Engineer: The site is a strip of hydrophobic side chains on helices, bordered by charged, mostly acidic ones. How does a binder cover that oily surface while living beside the charges? The target is the exodeoxyribonuclease 7 small subunit from a Marinimicrobia bacterium, and the binder is an 87-residue minibinder.

Target sequence: MTKEKSFKFESAMEELEKIVAQLEEENSSLEKSLELYEKGVKIAEKLRKHLDDAEQRIEVLKKSKNSSSDVEDPVD

Starting binder: SRTDRQEAEVRRLARAILRESRDPEVNAFAREALELVEEFAEARRRSVPGRIRRRILRLLIRMQLPVLAKLLRAVRRRVRRRRRAGQ

A model of the two together, with the target as the first chain:
């Protein structure tokens, strides 16, 4: 198994929300704000990749069933 | 909403820079900021499939706007200093 099984989606969402709240406070320097922003972008990319991977697995299943066309995206 | 106010602030700062600056690189940055905020506004209106994907998108916009505003404020301060020194 890969290290990706240790990725906790809920924890990553929570961390992203904390970063956003910190950035919405106007008390940090520009340098600190850019640092937080870069961290937030990395977390958001991991979250999106996780969702994309899940959708890709579902899309493969839909193609192998051949006639299934109404399966909704699994992540909403 | 806070996001609406931040978009307005970014627009105000970028437009102020364009009125105050004769530096092509500074003006290009201000125009790029205006384009970016319009992309954010469009993204907010676009129906993005998935409640979770929409939440992530909104969080991204919420964190990008205050950073952009801080950058524009710093640039505008430099523009105003150069105007005082050059005039």

Analyst: It starts out mainly using helix 3. Binder I52, I56, L59, L60, M63, P66, V67 and L71 line the strip, R53, R55 and R62 pair with acidic residues, and Q64 and K70 make hydrogen bonds. Every structure and change in binding we discuss is computed, not measured.

Engineer: Take the binder mutation L59→M. Better, worse or a tie?

Analyst: A predicted tie, so the start remains the baseline. Leucine rests against target L16, E17 and V20. Methionine, also hydrophobic, keeps those contacts and reaches target M13, with no evident benefit.

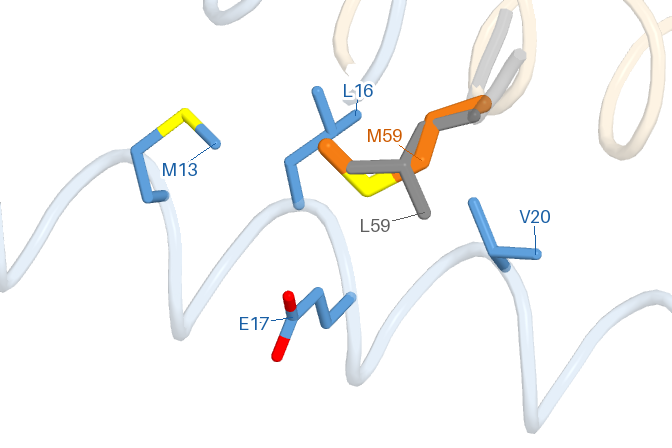
L59→M beside target M13, L16, E17 and V20, with the old side chain gray, the new one orange and target residues blue. Dashes in these pictures mark polar contacts in a single prediction; some don't hold up in repeat predictions, and the text doesn't count them.

Engineer: Does R62→Y gain or lose affinity?

Analyst: It is predicted to lose a great deal. Arginine lies against target V20 and forms a salt bridge with target E24. The variant cannot be placed reliably, plausibly because neutral tyrosine cannot replace that charge pair.

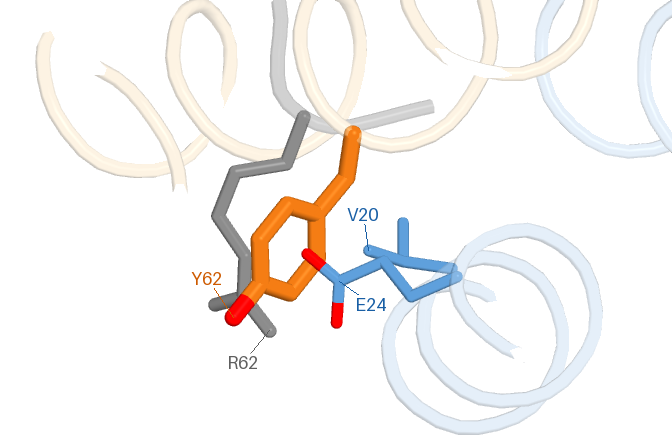
R62→Y laid onto the earlier pose, with target V20 and E24.

Engineer: True or false: K70→Y strengthens binding.

Analyst: False; predicted binding gets much weaker. Lysine hydrogen-bonds to target S28, including its backbone, and S33. With tyrosine the binding mode is uncertain, suggesting that a rigid ring suits this polar loop edge less well than a flexible amine.

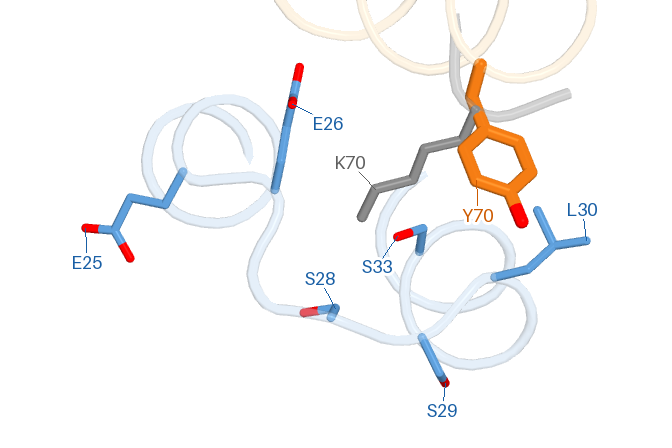
K70→Y near target E26, S28, S29, L30 and S33.

Engineer: How would you tag E38→R/F40→L?

Analyst: Better, by prediction, and it becomes the baseline. Neither helix 2 position steadily touches the target, before or after. Elsewhere, binder F29 meets target Y37, binder E39 pairs with target R48, and binder I56 reaches target A44, while binder R2 leaves target E24. Helix 2 may settle differently, but neither mutation can be credited alone.

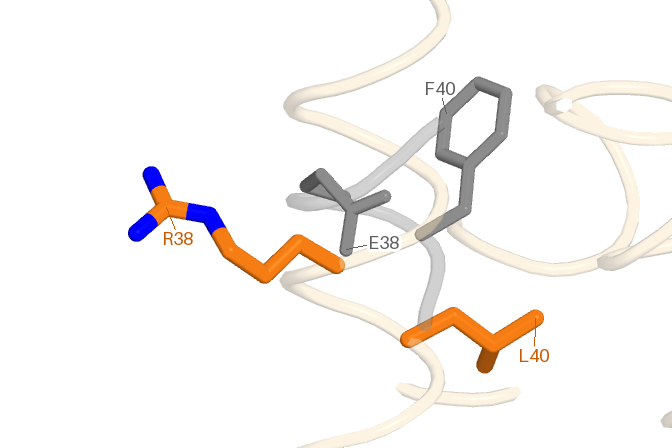
E38→R/F40→L, with the old binder laid onto the new pose and no target residue nearby.

Engineer: Is affinity gained or lost with E32→Y?

Analyst: Neither; predicted affinity is conserved, and the baseline stays. Neither side chain at this helix 2 position holds on to the target. The new contacts of binder F29 and E39 disappear while binder R2 returns to target E24, so those helix 2 contacts may be dispensable.

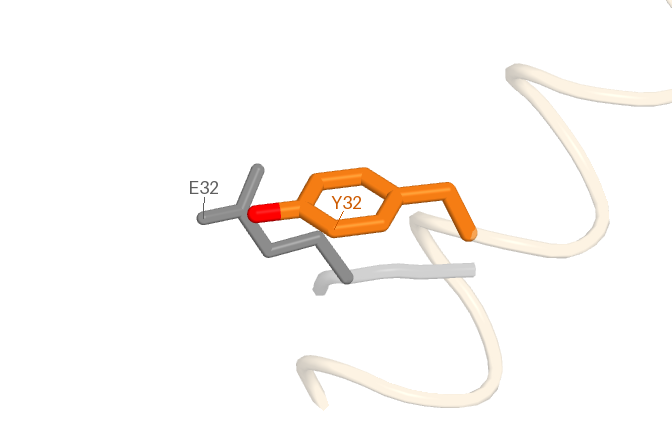
E32→Y, with the old binder laid onto the new pose and no target residue in range.

Engineer: Is it true that R55→Y/R62→H improves binding?

Analyst: No; modelled binding is far weaker. Tyrosine keeps the contact with target M13 but trades a salt bridge to target E17 for a hydrogen bond. Histidine only grazes target V20 and E24. Losing both charge pairs along the acidic border is the likely cost.

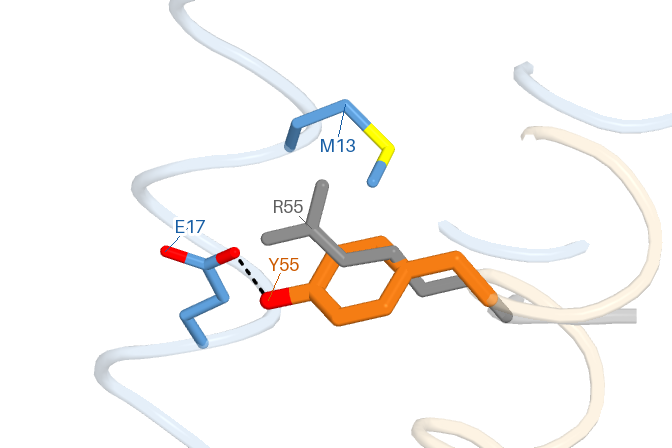
R55→Y with target M13 and E17.

Engineer: Better, worse or tie for V26→T/R53→G?

Analyst: Worse, in the prediction. Binder position 26, in helix 2, has no lasting target contact either way. Binder R53 leans on target L51 and bridges to target D52 and E55, and glycine gives up all of that. This probably explains the drop, though the mutations are not separated.

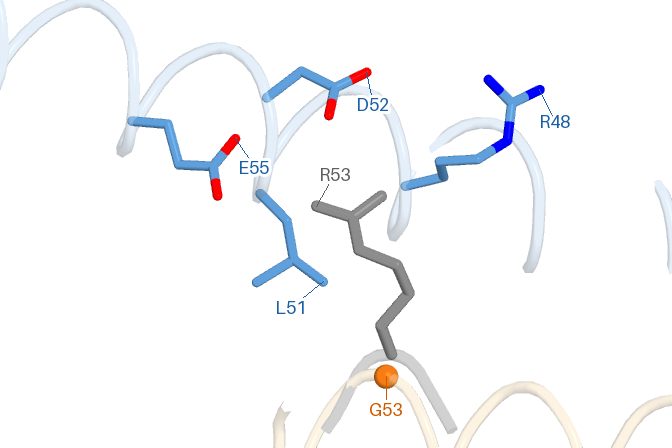
R53→G with target R48, L51, D52 and E55.

Engineer: What happens to affinity with R53→Y/L57→I?

Analyst: It is predicted to fall. Tyrosine still covers target L51 but forms no salt bridges, and isoleucine loses leucine's faint touch on target R48. Covering the target leucine seems insufficient without the positive charge.

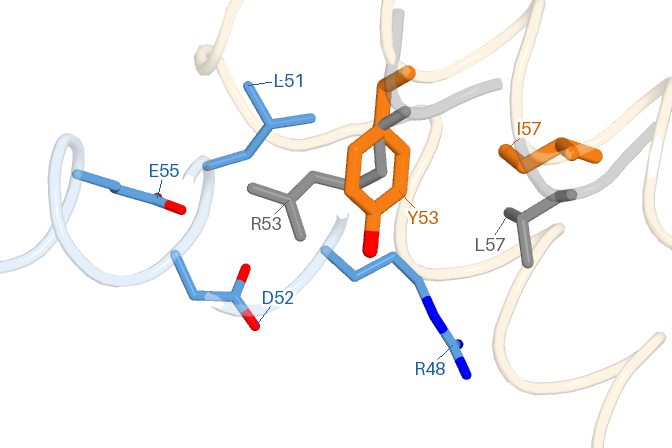
R53→Y/L57→I with target R48, L51, D52 and E55.

Engineer: True or false: L60→D/V67→I tightens binding.

Analyst: False; computed binding is essentially unchanged, and neither mutation is kept. Aspartate exchanges leucine's contacts with target V41 and A44 for a salt bridge to target R48. Isoleucine retains valine's contacts with target S33, L34 and Y37 and adds target L23. The acid may be tolerated because it finds a partner, or the mutations may offset each other.

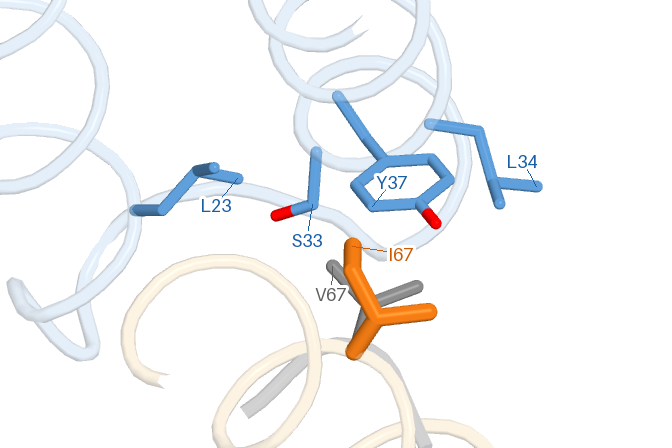
V67→I among target L23, S33, L34 and Y37.

Engineer: Which tag fits R53→E/L59→G?

Analyst: Worse, by a large predicted margin. Both positions lose their hold on the target, the binder shifts, and its I56 leaves target M13. Glutamate is probably repelled by target D52 and E55, while glycine has no side chain to cover target L16 and V20.

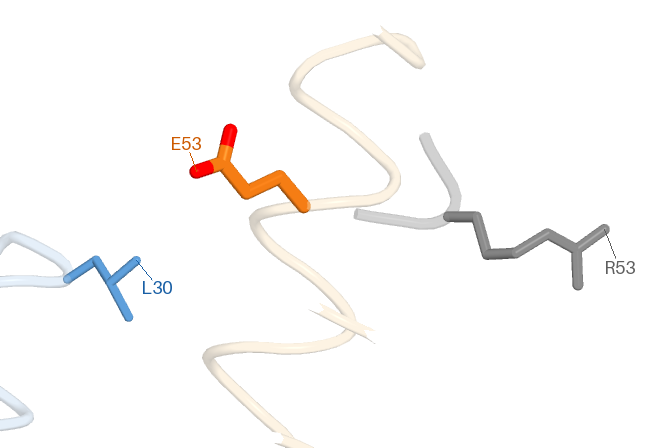
R53→E, with the old binder laid onto the new pose and target L30 drawn.

Engineer: Does M63→Q raise or lower affinity?

Analyst: It lowers predicted affinity sharply. Methionine sits in the middle of the strip, among target L16, V20, L23, Y37 and G40. Glutamine is similar in size, yet no dependable complex emerges, presumably because burying its polar amide is costly.

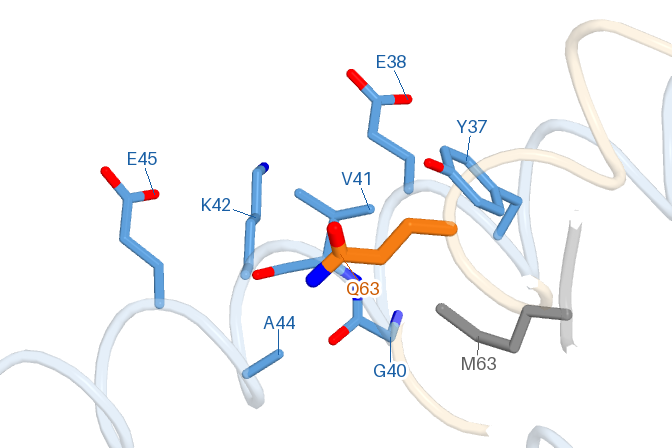
M63→Q laid onto the earlier pose, near target Y37, G40, V41 and A44.

Engineer: L59→G/V67→E strengthens binding: true or false?

Analyst: False; binding is expected to be much weaker, and the binder's placement is unresolved. Glycine removes the side chain covering target L16, E17 and V20, and glutamate brings a charge to where valine meets target L34 and Y37. Either could be responsible.

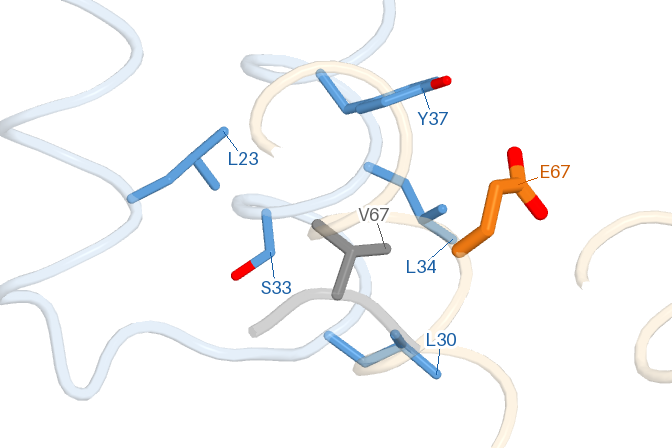
V67→E laid onto the earlier pose, with target L23, L30, S33, L34 and Y37.

Engineer: Is R55→A/L71→W better, worse or level?

Analyst: Far worse, as modelled, with no trustworthy bound arrangement. Alanine is too short for arginine's contact with target M13 and cannot pair with target E17. Tryptophan may also crowd target L30, where leucine rests.

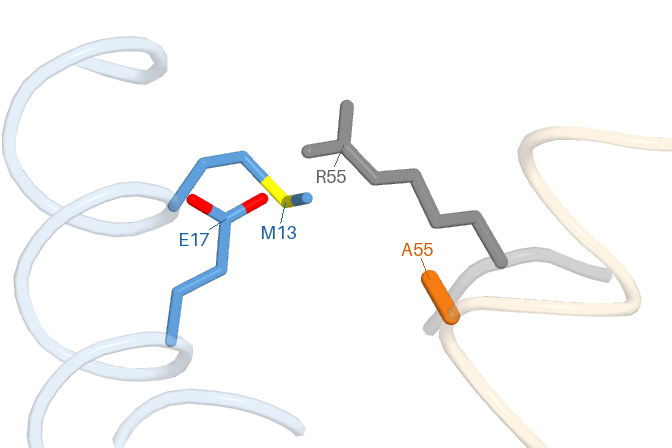
R55→A laid onto the earlier pose, with target M13 and E17.

Engineer: Does R38→E/I56→G gain affinity or lose it?

Analyst: It loses heavily in the prediction. Binder position 38 reverts to glutamate, still without stable target contact. Binder I56 nestles among target M13, A44, L47 and R48, and glycine keeps none of those contacts. A cavity and a looser helix are likely, though the reversion may contribute.

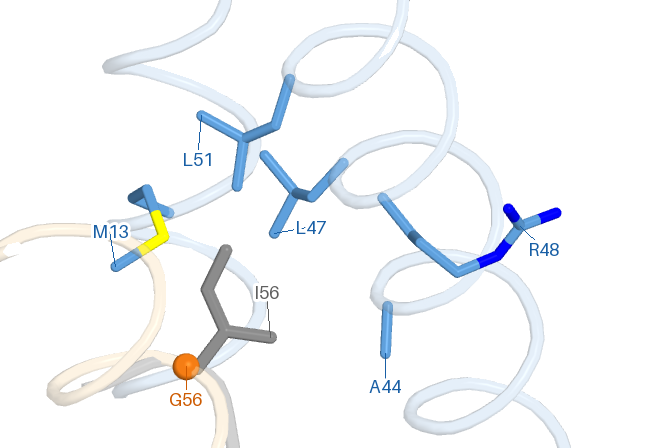
I56→G with target M13, A44, L47, R48 and L51.

Engineer: True or false: V48→R helps binding.

Analyst: True, predicted binding improves, and this variant becomes the baseline. The contacts don't explain it: this binder loop position has no steady partner before or after, and binder M63 even loses target L16. General attraction to an acidic target is one possibility.

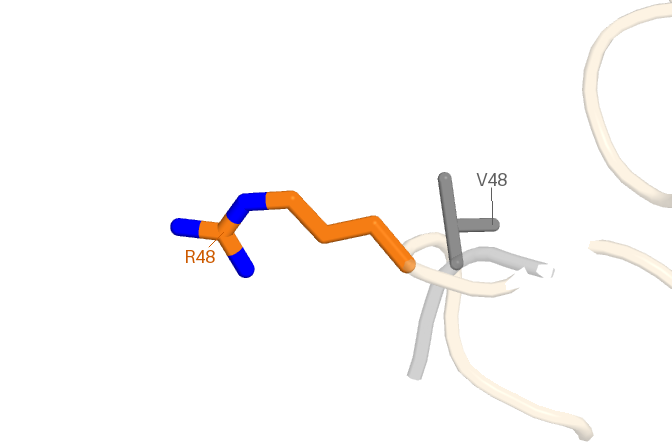
V48→R, with no target residue close enough to draw.

Engineer: What tag does Q64→E get?

Analyst: Worse, and the predicted drop is large. Both side chains lie against target Y37 and hydrogen-bond to it, so the local contacts offer no explanation. Elsewhere, binder F29 leaves target Y37, and binder E39 and I56 leave target R48. Partly burying a negative charge may be the penalty.

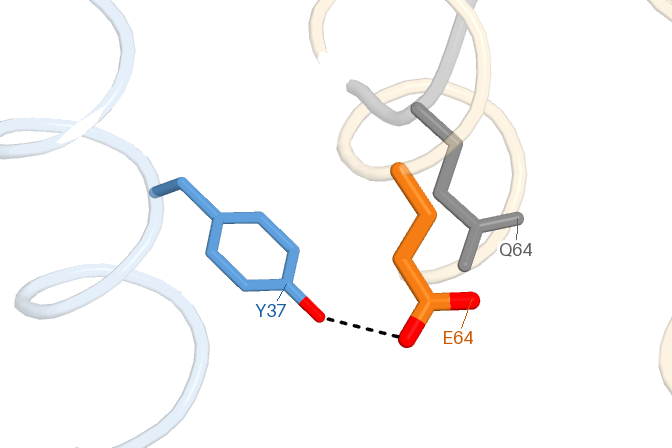
Q64→E beside target Y37.

Engineer: Which way does affinity go with L57→V/R62→K?

Analyst: Predicted affinity drops steeply. Valine loses a marginal contact with target R48. Lysine stays against target V20 but, despite its charge, makes no salt bridge to target E24. Arginine's reach and geometry may matter, which fits the tyrosine and histidine variants too.

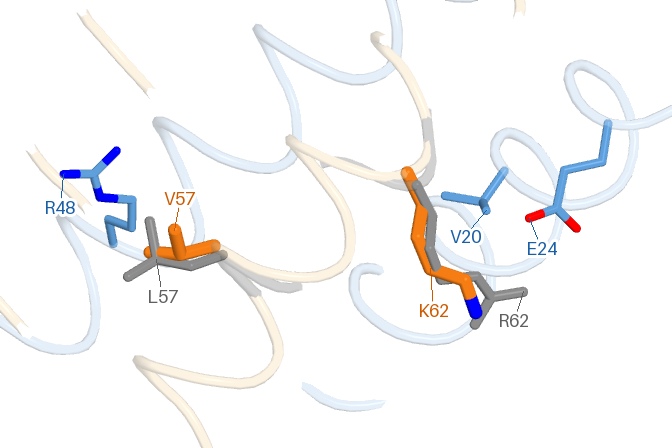
L57→V/R62→K with target V20, E24 and R48.

Engineer: Is it true that F29→W/M63→F strengthens binding?

Analyst: No; computed binding is far weaker, and the docking is uncertain. In the baseline, binder F29 and M63 both touch target Y37, with the methionine also fitting against target V20, L23, G40 and V41. Bulkier, rigid rings may not fit, though neither is assessed alone.

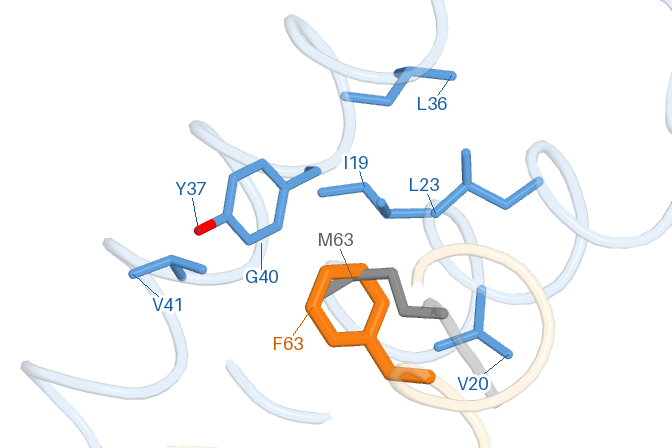
M63→F among target V20, L23, Y37, G40 and V41.

Engineer: Better, worse or tie for P66→L/L71→A?

Analyst: Better, as predicted, and both mutations are kept. Leucine retains proline's contact with target L23 and adds target E24, while alanine still touches target L30. Binder F29 gains target L34, and binder V67 gains target L23. Removing a proline may regularize helix 3, but the gain belongs to the pair.

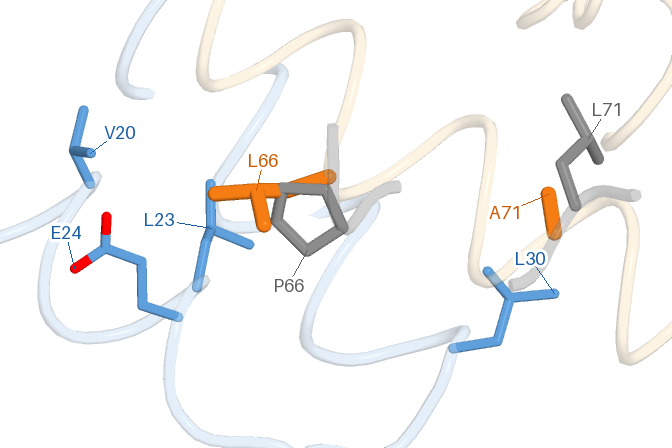
P66→L/L71→A with target V20, L23, E24 and L30.

Engineer: Which design is best overall?

Analyst: The one carrying E38→R/F40→L/V48→R/P66→L/L71→A. It is predicted to bind far better than the start, with a confidently modelled interface.

Its sequence: SRTDRQEAEVRRLARAILRESRDPEVNAFAREALELVRELAEARRRSRPGRIRRRILRLLIRMQLLVLAKALRAVRRRVRRRRRAGQ

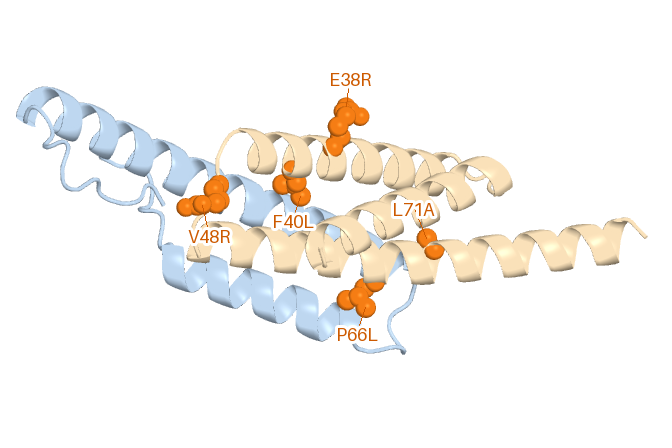
The whole final complex, with the target pale blue, the binder pale orange and side chains that differ from the start as orange spheres.

Engineer: So what does this target want from a binder?

Analyst: The predictions favor a helix with a hydrophobic face: flexible M63 at the center, flanked by I56, L59 and V67. Methionine is tolerated at 59. Around that face they favor binder arginines at 53, 55 and 62, paired respectively with target D52 and E55, target E17, and target E24. They also favor neutral binder Q64 against target Y37, and binder K70 hydrogen-bonding to target S28 and S33.

Binder L66 with A71 is favored, as are R38 with L40, and R48, outside the steady contacts. The predictions argue against glycine on the binding face, replacing the border arginines, a polar residue at 63, an acid at 64 and tyrosine at 70. Less certainly, since the evidence comes from paired mutations, they disfavor acids at 53 and 67 and large rings at 63 and 71. The one acid tolerated as an addition to that face, at 60 alongside V67→I, has a target arginine to pair with.